A minibinder for a cystatin domain-containing protein from Oryzias

The surface our binder covers is a patchwork of loops, strands and short helical stretches. It offers a tryptophan beside a proline, a tyrosine near a pair of valines, some exposed backbone and a few acidic side chains. It belongs to our target, a cystatin domain-containing protein from the fish genus Oryzias.

Here is the target sequence: MYMDGVCAFPFFAALLTVGSAQGLPGGPTDINANDPEVQAALKFAMKEYNKGSSDQYLYVVVDVIRVQGQVVEGYNYFLTVKIAKTLCRKNSNVSGCSPISNSPMAKTYECTFVVWSRPWLNDIQLMEQQCHQLHS

And here is the starting minibinder, 65 residues long: DLFEDYEKLSPEEKRRIMGAFHSYLVFLFRQGKKEEARKLHEKHGKKYLGKFKRTYLSIKQIVEQ

Co-folded model of the target and the binder:
């Protein structure tokens, strides 16, 4: 009866917490960018990007190129997006920031973020950030 | 049901159960016990993982392959 219960789970789960960051077989799979959990992960990644950036201006997502997910101990989101510089300063309370266009001041990057989520711990982390500037 | 009165548990207790259930399924997959994981997820997955649909659906897709 308790073999299917939480009492059995905690003992096995505790043994697994030494575990592996390696995903399940089959690797990452494409998932819908409009999924609310994907949108939350992307919002988090952009918050961390802007917080860590040396640029004083805010960057925003202008295109979602690809989203993949992978079951791990938690869930990994692999987010490939195009981001663009705005005229909003990072520390201002300005809303509605639009990308700079038709200007030499415009900058865009293609970025890949890896976000690891364990919702049962209220834990979300940016595990990897790789960006390269796009040139027209 | 794995727990009597699950619906009366606190949000924190429900989160711990969700984490334990998820971790146990991952353990079964890594031990090559895919069919055991599938049966457990089919019976209980919606209840214990359903609040986080992405996790529930992703495991469902893997176990049904």
């Amino acid at each position: 009866m308790y073999m299917d219960g939480v009492c059995a789970f905690p003992f096995f789960a505790a043994l697994l917490t030494v575990g592996s960051a390696q995903g399940l077989p089959g690797g990452p799979t494409d998932i819908n960018a409009n999924d609310p959990e994907v949108q939350a992960a992307l919002k988090f990644a952009m918050k961390e990007y802007n917080k860590g950036s040396s640029d004083q201006y805010l960057y925003v997502v202008v295109d979602v190129i690809r989203v993949q997910g992978q079951v791990v101990e938690g869930y990994n989101y692999f987010l490939t997006v195009k981001i663009a510089k705005t005229l909003c300063r990072k520390n201002s309370n300005v809303s509605g920031c639009s990308p700079i266009s038709n200007s030499p001041m415009a900058k865009t990057y293609e970025c890949t973020f890896v976000v690891w989520s364990r919702p049962w711990l209220n834990d979300i982390q940016l595990m990897e950030q790789q960006c390269h500037q796009l040139h027209s | 049901d794995l727990f009597e009165d699950y619906e009366k548990l606190s949000p924190e207790e429900k989160r711990r159960i969700m984490g334990a259930f998820h971790s146990y399924l991952v353990f079964l997959f890594r031990q090559g016990k895919k069919e055991e994981a599938r049966k457990l997820h089919e019976k209980h997955g919606k209840k214990y993982l359903g609040k986080f649909k992405r996790t529930y659906l992703s495991i469902k897709q893997i176990v049904e392959q």

Every structure and outcome we will consider is a computer prediction, based on how a model rates the interface, and none has been measured. We compare each candidate with the parent sequence, meaning the best design up to that point. Mutations are always in the binder.

We begin with Arg15Asn/His22Thr, and the prediction is a setback. Both positions lie in the binder's first helix. In the parent, Arg15 rests against target Trp120, while His22 touches the same ring and hydrogen-bonds to the backbone of target Val72 and Gly74. The candidate cannot be placed reliably on the target, and this comparison alone cannot divide the blame.

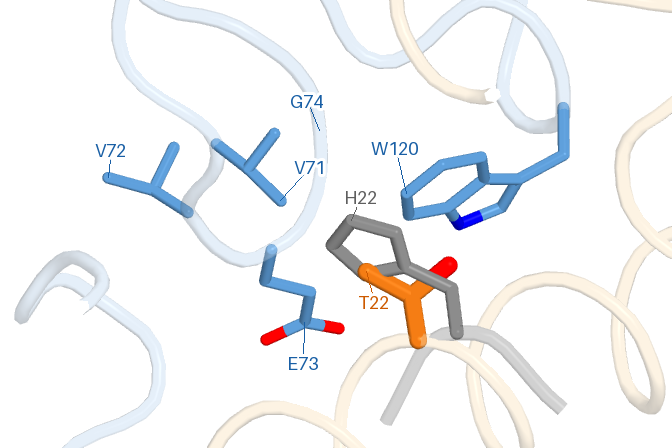
His22Thr, with the old side chain in gray, the new one in orange, and target Val71 through Gly74 and Trp120 in blue. Each close-up shows one of several predicted models, with close polar atoms joined by dashes; the discussion ignores those that don't recur across predictions.

When Phe3Ile is modeled, the complex is destabilized. Phe3 sits in a loop near the binder's amino terminus and has no lasting contact with the target, yet with isoleucine there the model finds no convincing binding position. The contacts do not explain this result.

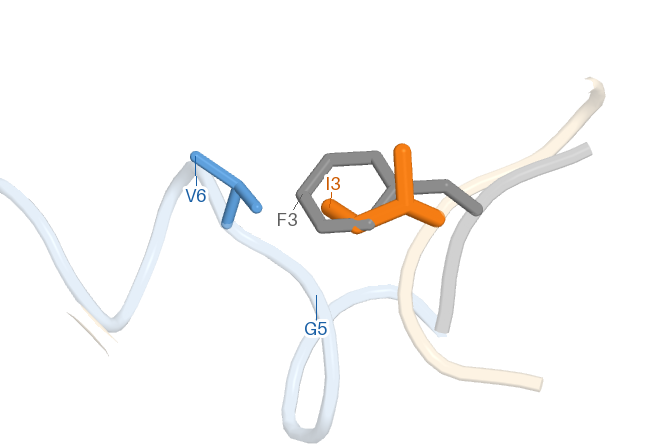
Phe3Ile, laid onto the parent's pose, near target Gly5 and Val6.

When Phe52Tyr/Ile59Val is introduced into the parent sequence, predicted binding is weakened. Phe52, in a binder loop, leans on target Pro119, and Ile59, in the third helix, meets target Val71. The candidate's placement is uncertain. An added hydroxyl or a lost carbon could disturb a nonpolar contact, but here we cannot separate the two.

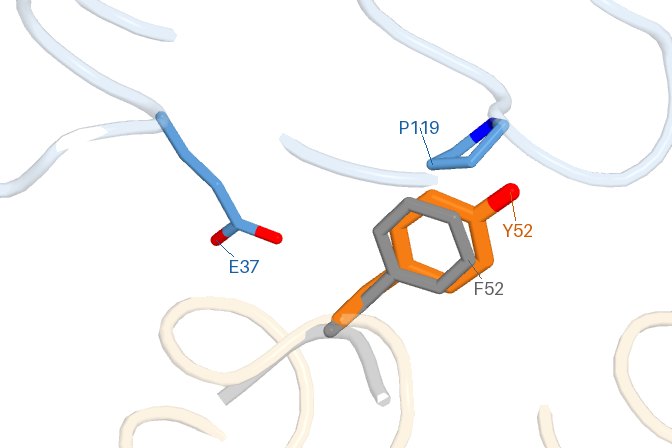
Phe52Tyr beside target Glu37 and Pro119.

Versus the parent sequence, Leu2Asn is predicted to be about as good a binder. Leu2, in the binder's opening loop, lies against target Phe9. Asparagine gives up that contact and the binder shifts, so the leucine seems dispensable. We keep the starting sequence.

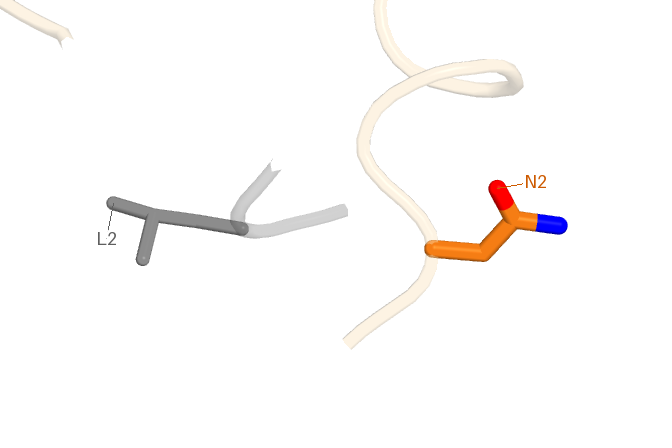
Leu2Asn, with the parent laid onto the new pose and no target residue close enough to draw.

Taken alone, Gly19Leu may well bind less tightly than the parent, according to the model. Gly19, in the first helix, only grazes target Trp120, and the leucine version finds no dependable pose. A plausible reading is that the helix passes too close to the target to fit a bulky side chain here.

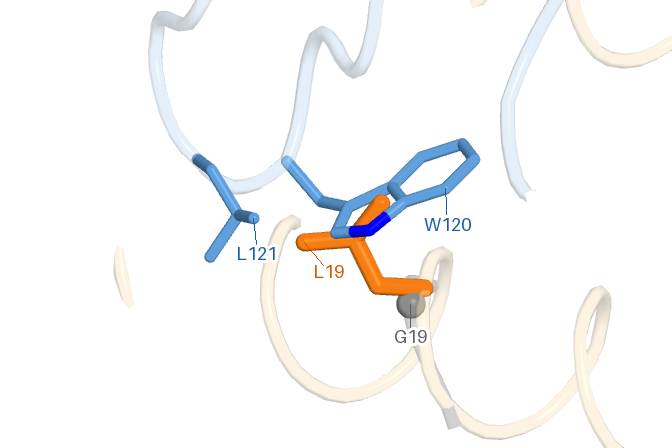
Gly19Leu, laid onto the parent's pose, with target Trp120 and Leu121.

For Arg15Asn by itself, the computed verdict is a large improvement. Asparagine lies against target Trp120 just as arginine did, so the contacts offer no obvious reason, though the site may prefer a compact, uncharged side chain. This becomes the parent sequence. It differs from our first candidate only at position 22, which points to His22Thr as the trouble there.

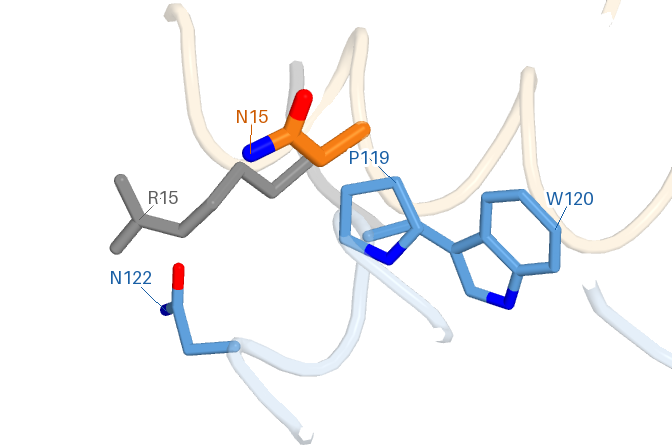
Arg15Asn with target Pro119, Trp120 and Asn122.

When His22Gln/Phe29Leu is modeled, the complex is stabilized. The binder's new Gln22 keeps the hydrogen bonds to the backbone of target Val72 and Gly74 and still touches Trp120, without histidine's close packing against Gly74. Farther along the helix, Leu29 takes over the contact with target Leu24. Elsewhere, binder Ser23 reaches target Leu16, and binder Phe52 reaches Trp120 as Met18 leaves it. We cannot credit either mutation from this comparison, and we carry both forward.

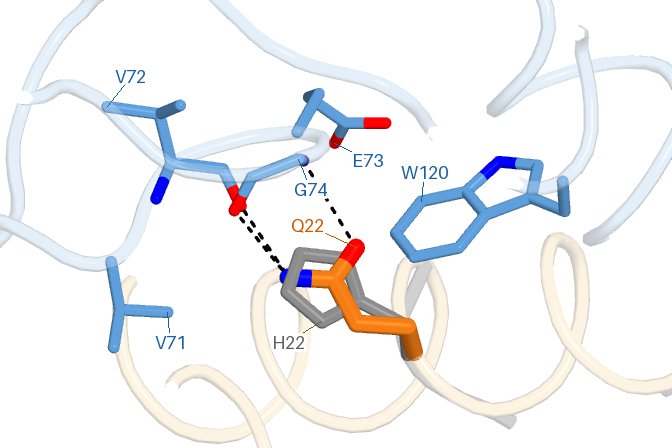
His22Gln beside target Val72, Glu73, Gly74 and Trp120.

When Thr55Ile enters this new parent, predicted binding is greatly weakened. Thr55, in the third helix, just brushes target Tyr75. With isoleucine, the binder adopts a different pose, in which this position makes only glancing contact with target Leu15 and Val18. Perhaps a larger side chain that branches next to the backbone fits poorly in the original arrangement.

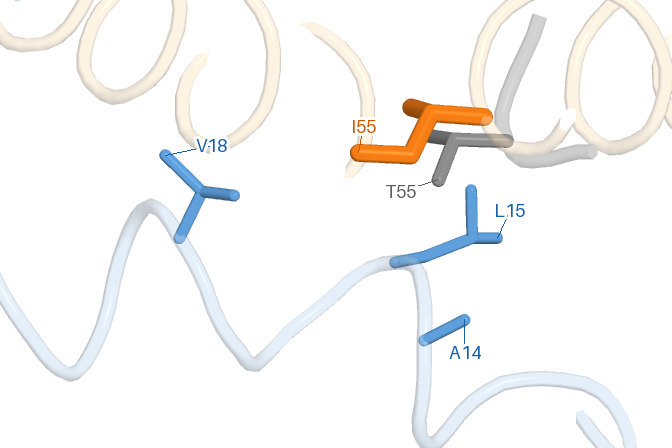
Thr55Ile, with the parent laid onto the new pose, near target Ala14, Leu15 and Val18.

Against the parent sequence, Asn15Ile/Phe27Ile is expected to be much the weaker binder. Ile15 still touches target Trp120. Later in the first helix, however, Ile27 fails to keep the contact that Phe27 made with target Phe12, and binder Ser23 parts from target Leu16. The cost could come from losing the aromatic pairing, the amide at position 15, or both.

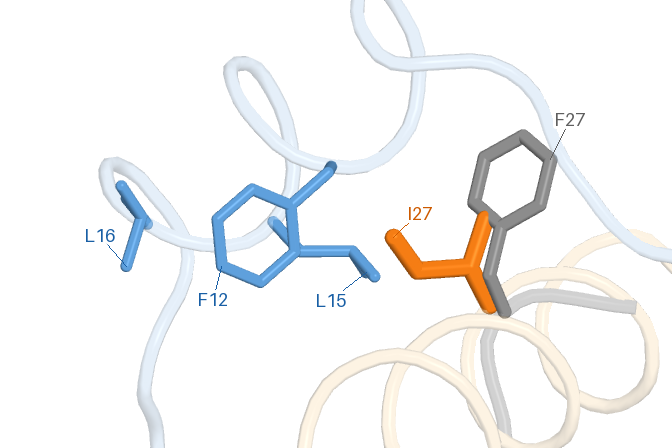
Phe27Ile with target Phe12, Leu15 and Leu16.

Taken as a pair, Arg30Ile/Thr55Lys may well bind far less tightly than the parent, the model suggests. Arg30, in the first helix, touches the target's own Gln22 and hydrogen-bonds to its backbone, which an isoleucine side chain cannot do. Lysine, meanwhile, brings a charge to where Thr55 skimmed target Tyr75. No trustworthy pose emerges, so either could be responsible.

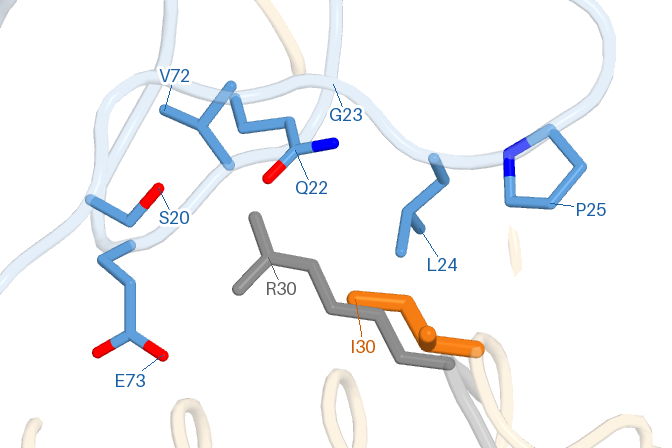
Arg30Ile, laid onto the parent's pose, near target Ser20, Gln22, Leu24 and Glu73.

For Thr55Met, the prediction is an improvement. Where threonine hardly reached target Tyr75, methionine nestles against Gly74, Tyr75, Pro119 and Trp120. Binder Met18 also regains its contact with Trp120, while binder Phe52 loses its own. A long, flexible, nonpolar side chain seems to fill space that threonine left open, joining two segments of the target. We carry Met55 forward.

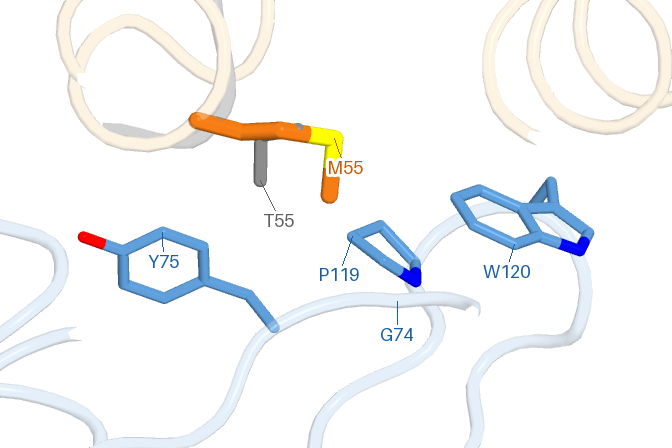
Thr55Met among target Gly74, Tyr75, Pro119 and Trp120.

When the reversion Gln22His is modeled, the complex is destabilized. Histidine makes the same backbone hydrogen bonds to target Val72 and Gly74, keeps the Trp120 contact, and adds packing against Glu73 and Gly74. Binder Arg30 even picks up target Leu24. So extra contacts need not make a better design. This single change shows that glutamine is preferred here, perhaps because its flexible amide meets the backbone at a better angle.

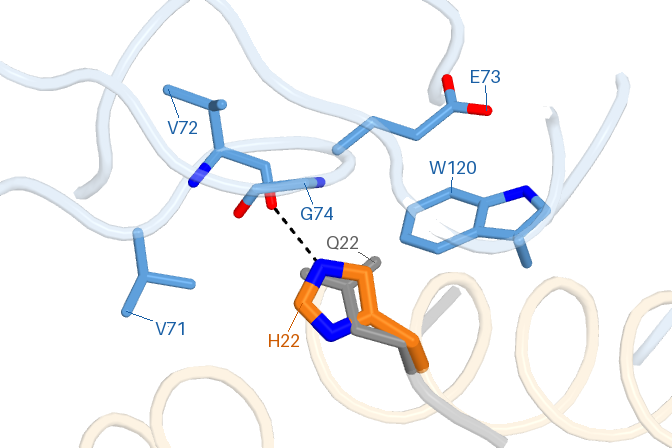
Gln22His beside target Val72, Glu73, Gly74 and Trp120.

When Asn15Asp is introduced into the parent sequence, computed binding weakens sharply. Both side chains lie against target Trp120, and binder Phe52 now touches that ring too. Since aspartate has nearly the shape of asparagine, charge is the likely cause: a carboxylate is costly to shield from water beside an aromatic ring. That fits the poorer showing of arginine as well.

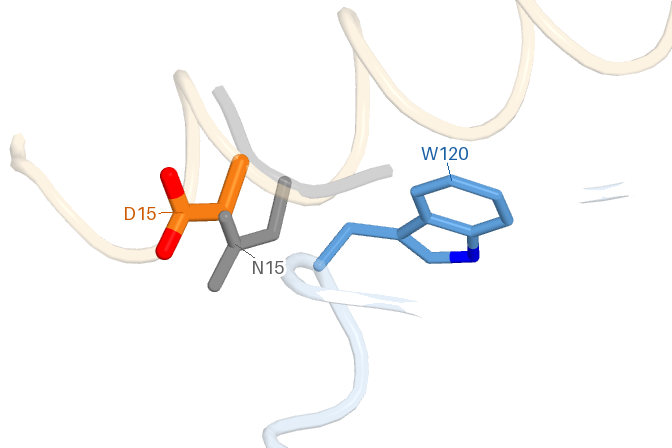
Asn15Asp next to target Trp120.

Versus the parent, Ile17Phe/Phe52Tyr is probably an equally good binder in the model. Position 17, in the first helix, makes no persistent target contact with either side chain, and Tyr52 rests on target Pro119 as phenylalanine did. We keep neither mutation. The result casts suspicion on Ile59Val in the earlier pair, although the surrounding sequence has changed since then.

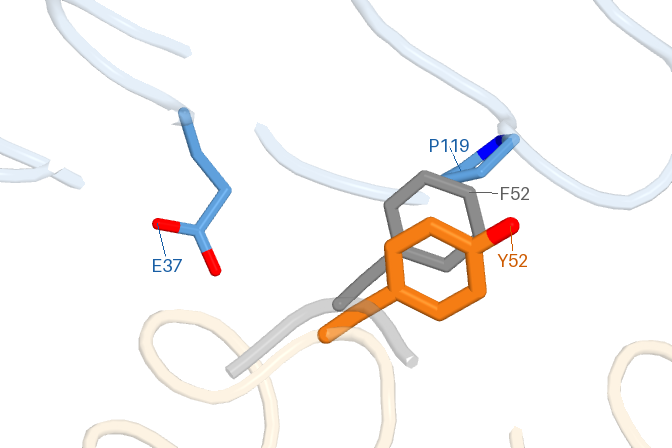
Phe52Tyr with target Glu37 and Pro119.

Taken together, Gly19Ala/Gln22Leu may well give much looser predicted binding. Ala19, like glycine, only skims target Trp120. Leu22 still touches that ring but cannot hydrogen-bond to the backbone of target Val72 and Gly74. The backbone bonds from binder Lys53 and Arg54 to target Glu37 also disappear, and Met55 trades target Pro119 for Val71. New contacts from binder Asn15 and Phe52 to Trp120 evidently do not compensate. The lost hydrogen bonds are a likely cause, though alanine may contribute.

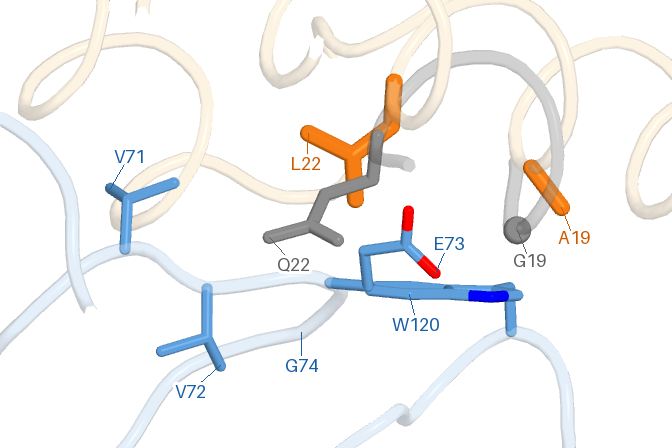
Gly19Ala/Gln22Leu beside target Val71 through Gly74 and Trp120.

When Gln22Val/Met55Trp is modeled, the complex is less stable. Val22 touches target Glu73 and Trp120 but makes none of glutamine's hydrogen bonds. Trp55 keeps target Gly74 and Trp120 and reaches Val71, while losing Tyr75 and Pro119. The binder shifts, with its Asn15 moving from target Trp120 to Leu121 and its Ser58 no longer pressed against Tyr75. The missing amide and the oversized ring could each play a part.

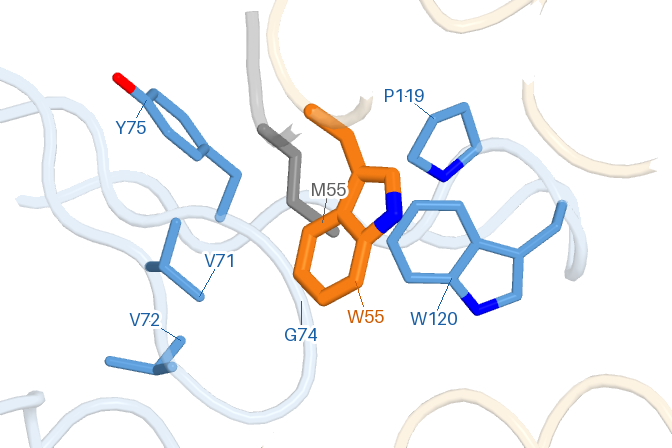
Met55Trp among target Val71, Gly74, Tyr75, Pro119 and Trp120.

When Arg30Leu goes into the parent sequence, predicted binding is essentially unchanged. Arginine's hydrogen bond to the backbone of target Gln22 gives way to a nonpolar contact with target Leu24. It looks like an even trade, and we keep the arginine.

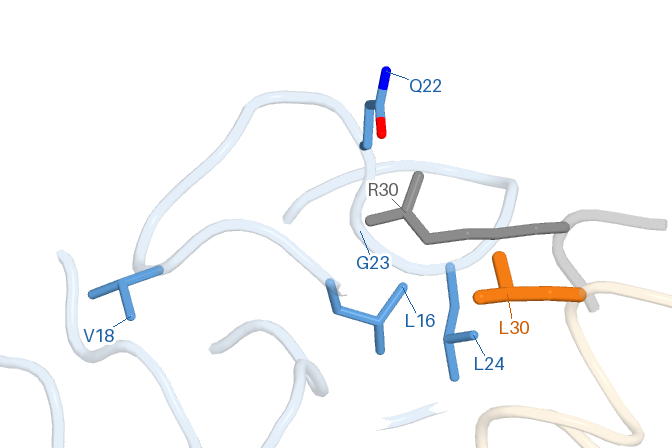
Arg30Leu near target Gln22, Gly23 and Leu24.

Compared with the parent, Ser23Asn is predicted to be a far weaker binder. Ser23, in the first helix, hydrogen-bonds to target Glu73, and with asparagine the model cannot settle on a pose. Asparagine can also donate hydrogen bonds, so serine's small size and short reach may be what matter.

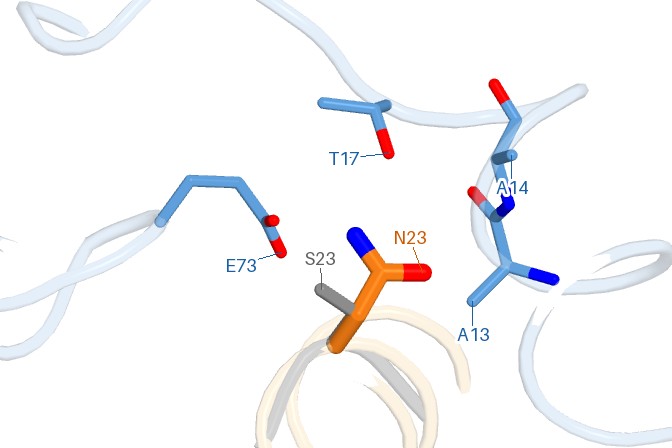
Ser23Asn, laid onto the parent's pose, near target Ala13, Ala14, Thr17 and Glu73.

The best design overall therefore carries Arg15Asn/His22Gln/Phe29Leu/Thr55Met. It is predicted to bind far better than the starting sequence, and its interface is modeled with confidence.

Here is its sequence: DLFEDYEKLSPEEKNRIMGAFQSYLVFLLRQGKKEEARKLHEKHGKKYLGKFKRMYLSIKQIVEQ

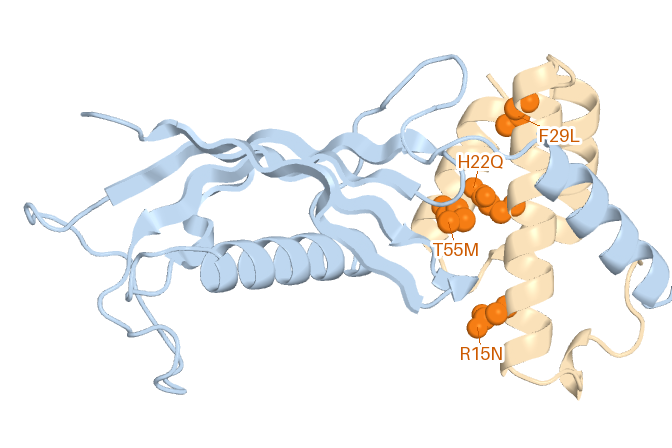
The whole final complex, with the target in pale blue, the binder in pale orange, and the side chains that differ from the start as orange spheres.

So what does this target want from a binder? Around target Trp120, the predictions favor uncharged side chains: asparagine at binder position 15, glutamine at 22 to bond with the backbone of target Val72 and Gly74, and methionine at 55 to span target Gly74, Tyr75, Pro119 and Trp120. They also favor staying small nearby, with glycine at 19 and serine at 23, the latter bonding to target Glu73.

Other contacts persist in the best design without having been tested singly. Binder Lys53 and Arg54 hold target Glu37 through their backbone, and Arg54 forms a salt bridge with target Asp35. Binder Ser58 bonds to target Tyr75, while Tyr24, Leu29 and Phe52 cover target Phe12, Leu24 and Pro119 respectively, and Ile59 and Ile62 share target Val71.

The predictions leave some freedom at binder positions 2 and 30, and probably at 17 and 52. They disfavor a charge at 15, leucine at 19, asparagine at 23 and isoleucine at 3 or 55. From paired mutations, and so less certainly, they also argue against nonpolar side chains at 22, lysine or tryptophan at 55, and giving up Phe27 or Ile59.